A phenylalanine at the end of a short helical stretch sat in the middle of this site on a DUF2591 domain-containing protein from Rhodocyclales, with a tryptophan before it and a loop leading away after it. The binder was a nanobody, numbered here sequentially along its chain rather than by an antibody scheme.

Target sequence: MRVTSLEGALLDFWVAKSESLKLLPEIPDAGQPHVNGSGCWHPDTYHPSSDWSQGGAIIADDWYAIEDALIEWFGLNWPFIKAITDTPLKWLMRAYVKTKFGDEVEDVEGLLPGQ

Starting nanobody: QVQLVESGGGLVQAGGSLRLSCAVSGRTDSTKAAGWFRQAPGKEREFVAGIFWAPDFPYVADSAKGRFTISRDNAKNSVYLQMDSLKPEDTALYYCAANVEFRYGNYNSPDYYDYWGQGTQVTVSS

Backbone model:
Amino acid sequence: MRVTSLEGALLDFWVAKSESLKLLPEIPDAGQPHVNGSGCWHPDTYHPSSDWSQGGAIIADDWYAIEDALIEWFGLNWPFIKAITDTPLKWLMRAYVKTKFGDEVEDVEGLLPGQ
Amino acid sequence: QVQLVESGGGLVQAGGSLRLSCAVSGRTDSTKAAGWFRQAPGKEREFVAGIFWAPDFPYVADSAKGRFTISRDNAKNSVYLQMDSLKPEDTALYYCAANVEFRYGNYNSPDYYDYWGQGTQVTVSS
């Protein structure tokens, strides 16, 4: 699945995976991600791609990597692409996932809770 | 070194459909953006649609929105323009364009692209 196609709960899942990898880089990726150091990711409570209070912290911590990912996709003119700047949090979170997993991620139909 | 070859043009009745293809050869792992321009007799070359390659992200001119769809196939290193609901005013010579390095400037401009095909004629009869 192309990272640039992720949205909603699926994007939030991969953001949570990216956060788990950042905090615990030596642990094998075998299941549900852990966020905030306390428990498993859940679509009802973790919405970094639509909640600035959650996504903003990620951006603040990893801005240069996120910017580099957008530049790799779209070049230096990415801030002038209206489709990106109309939904900036979604695109910043996609770019964050790219910083950890590249341009494509595995399909996760069986990994999303309540899906 | 980089070569672009268009195909799929032709004559079609208004309301019909055509699919243009552009094969990119040479430095196939280097494409950053690709797109389609068109030129009617006596007019300037006009942007139709483009795609950022790595993110697989399309951008389409306002005149083509809802009617034309751009796509790419990374395995075939090819870009496609699906044209539906064709009108006589769509009659033009259609050019494929690409670059292998991002440039400053407007991605809707011919100057954004380094390499060009020879063009394929699209004629829409009324």

That phenylalanine was the target's F74. In the starting design, the binder's CDR2 surrounded it: F52 lay against F74 and I81, P55 against T4, W73 and F74, and F57 against F74, A83 and W91. The backbones of the binder's A54 and P55 hydrogen-bonded to the target's R2 and T4, respectively, and framework R72 sat near the like-charged R2. From CDR3, F102 covered the target's W73, F74 and G75, Y104 rested on L76, and the backbone of G105 hydrogen-bonded to N77. Every structure and effect described here came from a computed prediction of the interface, and none was measured. Each edit below is to the binder.

The first design, P55A in CDR2, ranked better than the start. Alanine gave up proline's packing on the target's T4 but kept the backbone hydrogen bond to it and still met W73 and F74. On either side, the binder's A54 now leaned on W73 and D56 formed a salt bridge with the target's R2. Removing the rigid ring may have let the loop settle more closely. P55A was carried forward.

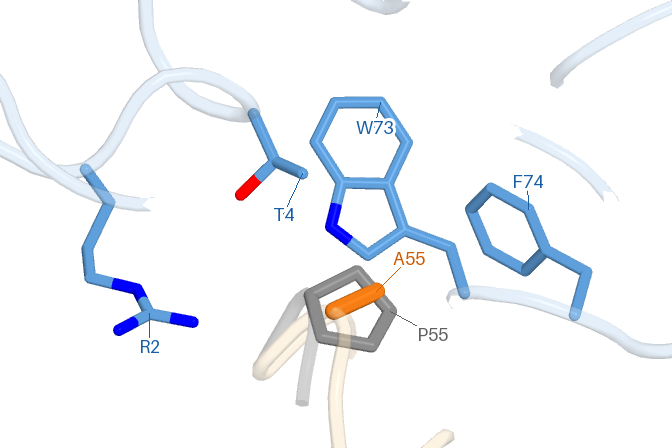
P55A beside the target's R2, T4, W73 and F74, with the old side chain gray, the new one orange and target residues blue, as in the other close-ups. Throughout, dashed lines are the polar contacts of just the one model drawn; the text follows the consensus of the predictions, so the two can differ.

A55E made binding far less likely, by the model. Alanine had fitted against the target's W73 and F74, whereas the glutamate variant could not be placed reliably at all. A longer, charged side chain was probably hard to accommodate against those rings.

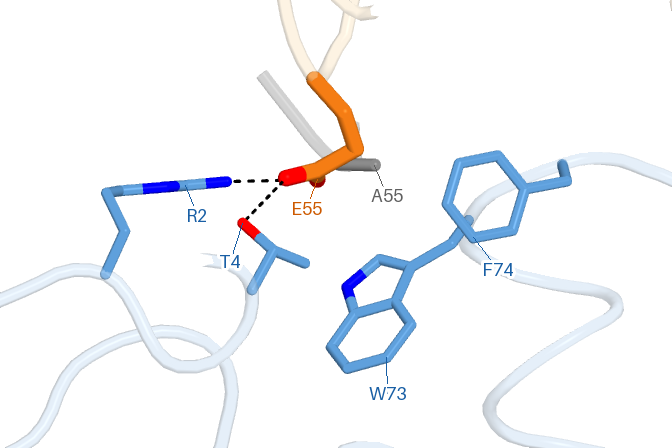
A55E with the target's R2, T4, W73 and F74.

The combination F52D/A55Y/D56Q/F102V ranked far worse and likewise had no dependable pose. It removed aromatic rings that had touched the target's F74 from both CDR2 and CDR3, put a bulky residue at 55, and neutralized the partner of the target's R2. Any of these could have contributed.

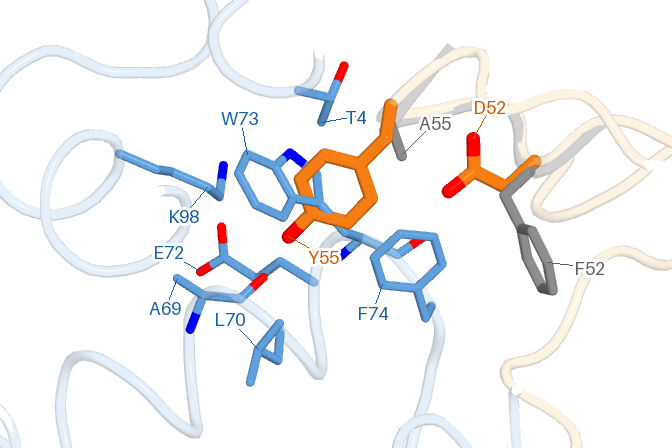
A55Y and F52D laid onto the earlier design's pose, near the target's T4, W73, F74 and neighboring residues.

F102W, in CDR3, was predicted to be helpful. In the best design so far, F102 had touched the target's F74 and G75. Tryptophan kept both, reached W73, and hydrogen-bonded to the backbone of I71. The indole seemed well suited to this helix end, where it offered a broad face for packing and an NH that phenylalanine lacks. This edit joined P55A.

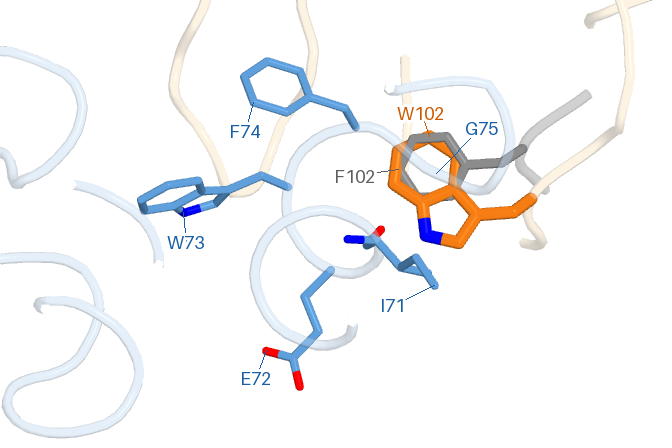
F102W alongside the target's I71, E72, W73, F74 and G75.

Next door, R103S left the ranking essentially unchanged. Arginine and serine each only grazed the target's N77, so the long, positive side chain apparently added little. The edit was not kept.

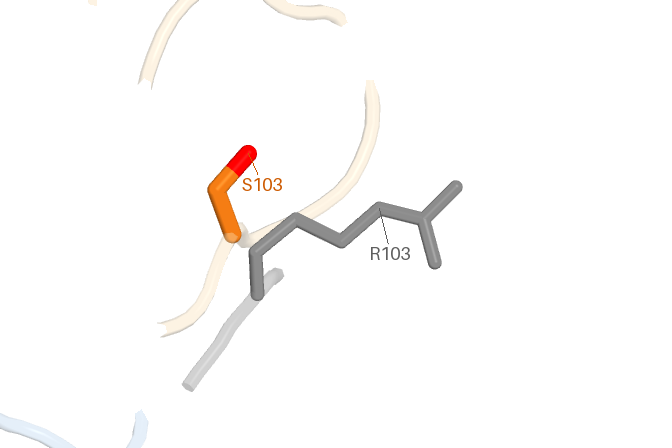
R103S, with no target residue near enough to be drawn.

With F52L/A55L/Y104T/Y112L, the nanobody was much less likely to bind, by the model, and its position became uncertain. F52 had lain on the target's F74 and I81, and Y104 on L76, while Y112 had only brushed F74 and N77. Losing flat aromatic surfaces or crowding position 55 were both plausible causes, but this design could not separate them.

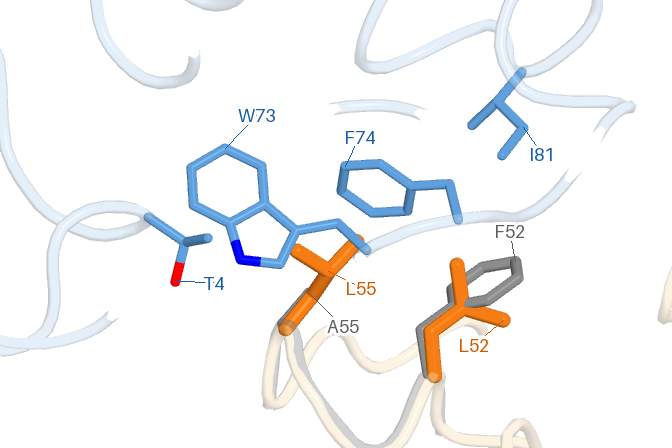
A55L and F52L laid onto the earlier design's pose, with the target's T4, W73, F74 and I81.

T31I/D56G/F57Y/W102F ranked worse. Glycine at 56 lost the salt bridge to the target's R2, and phenylalanine at 102 still covered W73, F74 and G75 but lost the hydrogen bond to I71. Tyrosine at 57 kept the same partners as phenylalanine, and position 31 in CDR1 had no lasting contact either way. The lost polar interactions were the likeliest explanation, in keeping with the earlier gain from F102W.

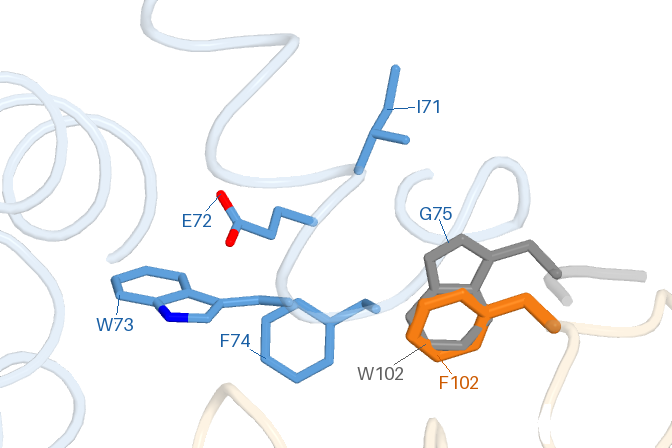
W102F next to the target's I71, E72, W73, F74 and G75.

A54S/F57Y/W102Y/Y104R was predicted to be very harmful. Serine at 54 added a hydrogen bond to the backbone of the target's E72, Y57 held its contacts, and R104 still lay on L76. Tyrosine at 102, however, retained only G75, losing W73, F74 and the bond to I71. That retreat from the aromatic center may have been the main cost, although the other edits could not be cleared.

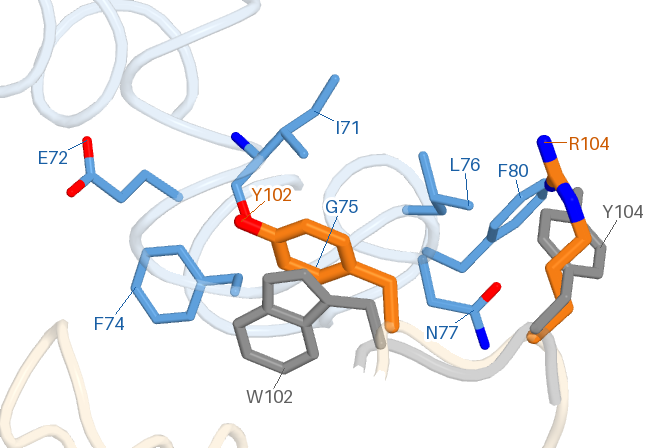
W102Y and Y104R along the target's I71, E72, F74, G75, L76, N77 and F80.

N108G, further along CDR3, was predicted to be harmless but brought no gain. Neither residue made a persistent contact with the target, and the asparagine stayed.

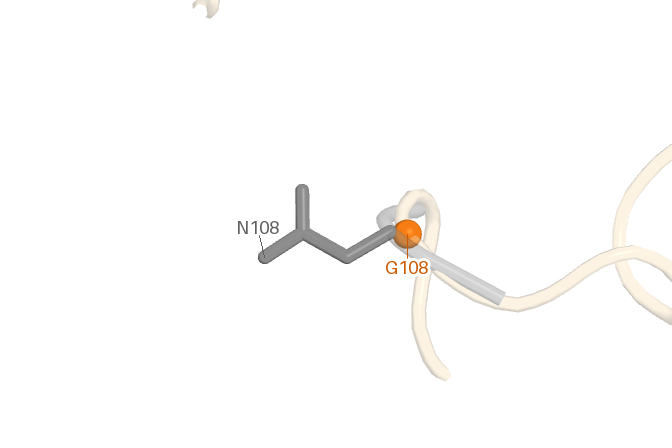
N108G, shown without target residues because none lies close enough.

Y104R on its own ranked about level with the best design so far. Tyrosine had packed on the target's L76, while arginine only skimmed L76 and N77. The ring therefore seemed dispensable, and this edit alone was unlikely to explain the drop seen with A54S/F57Y/W102Y/Y104R. It was not adopted.

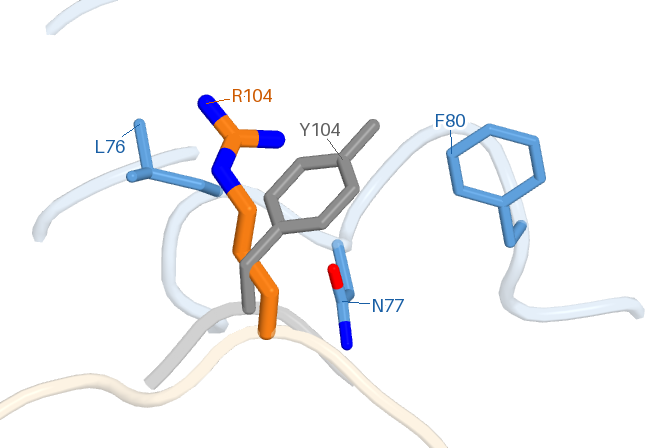
Y104R near the target's L76, N77 and F80.

The single edit F57R ranked far worse. Phenylalanine had nestled among the target's F74, A83 and W91, and with arginine the model found no convincing arrangement of the complex. This nonpolar patch presumably could not compensate for burying a charge. Tyrosine had preserved those contacts, consistent with a preference for an aromatic ring.

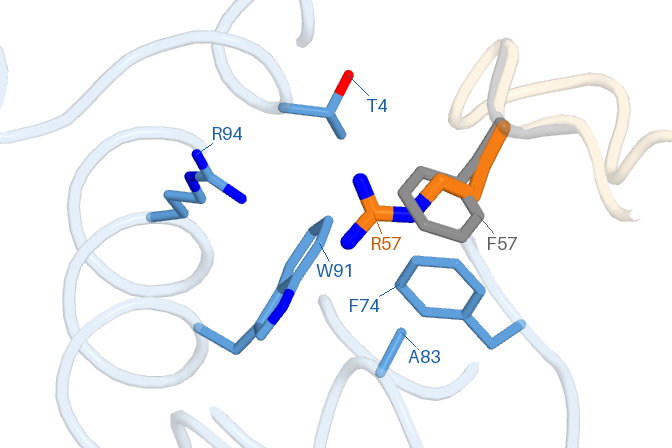
F57R laid onto the earlier design's pose, among the target's T4, F74, A83, W91 and R94.

By the model, A55P/F57Y/W102G/R103P was also far less likely to bind, and it yielded no trustworthy pose. P55 and Y57 had each appeared in designs that did have one, which cast suspicion on the CDR3 edits. Glycine removed the indole that had covered the target's W73, F74 and G75, and the adjacent proline may have distorted the loop, though neither was tested alone.

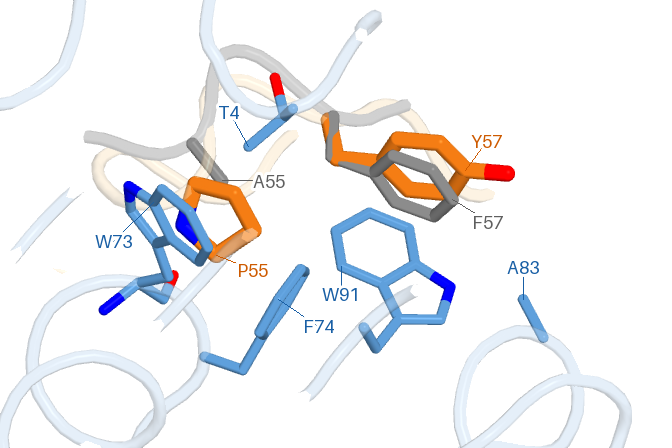
A55P and F57Y laid onto the earlier design's pose, with the target's T4, W73, F74, A83 and W91.

T31I/R103S/G105L/Y107K ranked better. Leucine at 105 kept glycine's backbone hydrogen bond to the target's N77, and S103 still just brushed that residue. I31 stayed clear of the target, and K107 lost tyrosine's faint touch on I81. The gains appeared at unedited positions: the binder's W102 extended onto L76, and the backbone of Y104 bonded to N77. Replacing a flexible glycine may have steadied CDR3, but no edit could be credited individually, and R103S alone had been neutral. All four were carried forward.

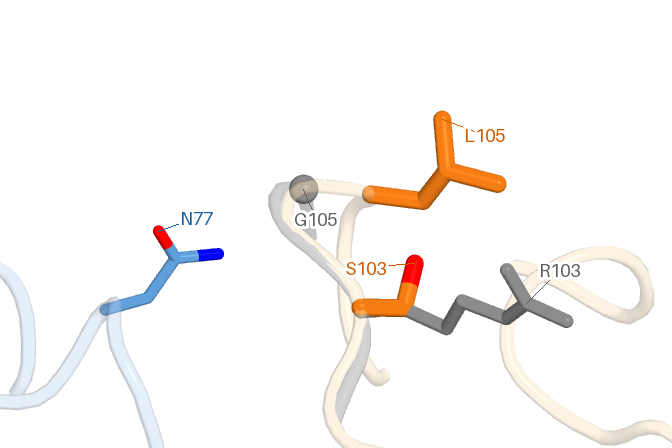
G105L and R103S with the target's N77.

A34M in CDR1 made no appreciable difference to the ranking. Methionine, like alanine, had no sustained contact with the target, and it was not retained.

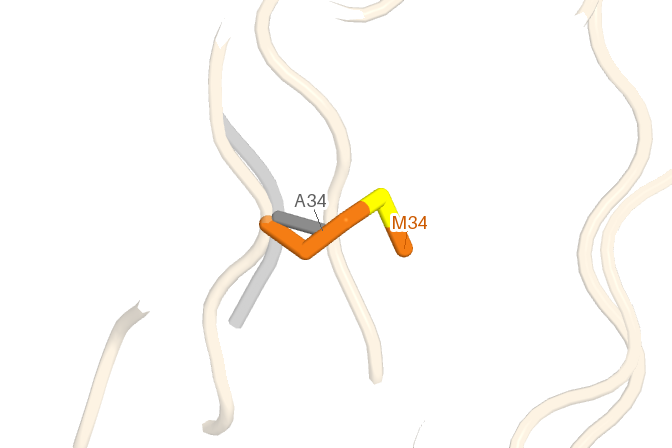
A34M, with no target residue within drawing range.

Y104R, now in the altered CDR3, was again predicted to be harmless. Arginine matched tyrosine in packing on the target's L76 and in bonding to N77 through its backbone, an interaction that needs no particular side chain. Tyrosine remained.

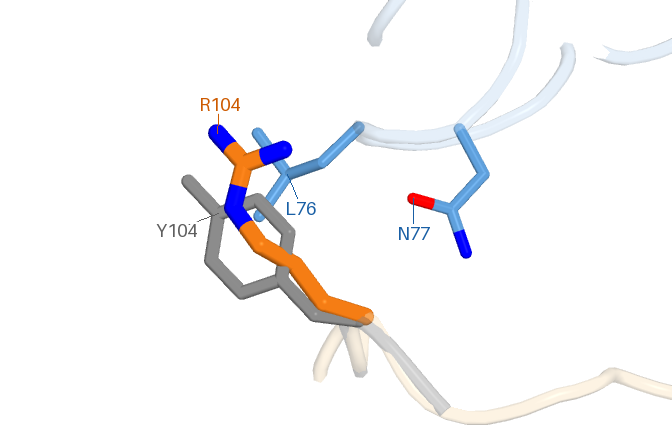
Y104R beside the target's L76 and N77.

The best design overall carried T31I/P55A/F102W/R103S/G105L/Y107K. It ranked far better than the start, and its interface was predicted with confidence.

Final nanobody: QVQLVESGGGLVQAGGSLRLSCAVSGRTDSIKAAGWFRQAPGKEREFVAGIFWAADFPYVADSAKGRFTISRDNAKNSVYLQMDSLKPEDTALYYCAANVEWSYLNKNSPDYYDYWGQGTQVTVSS

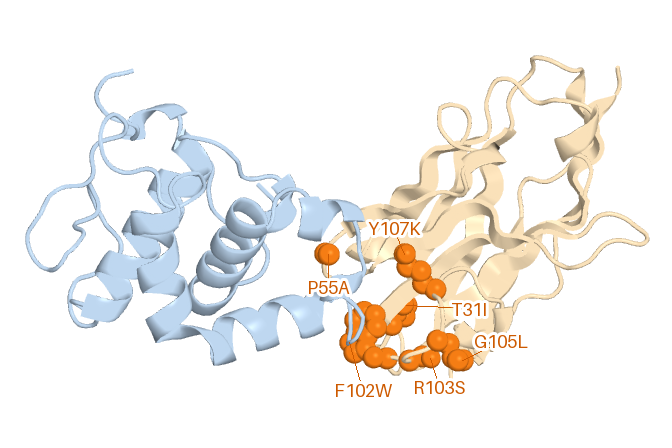
The whole final complex, with the target pale blue, the binder pale orange and side chains that differ from the start as orange spheres.

For this target, the predictions favored a nonpolar, largely aromatic enclosure of F74, edged with polar contacts. On the binder, that meant phenylalanine at 57 against the target's A83 and W91, a small alanine at 55 against W73, and tryptophan at 102, spanning W73 to L76 and bonding to the I71 backbone. The best design also kept F52 on I81 and D56 paired with R2, although neither was changed in isolation. The target's N77 was held by the backbone at binder positions 104 and 105, and the side chains at 34, 103, 104 and 108 tolerated the substitutions tried singly. The predictions argued against glutamate at 55, arginine at 57 and smaller residues at 102 and, less certainly, against bulk at 55 or loss of the ring at 52.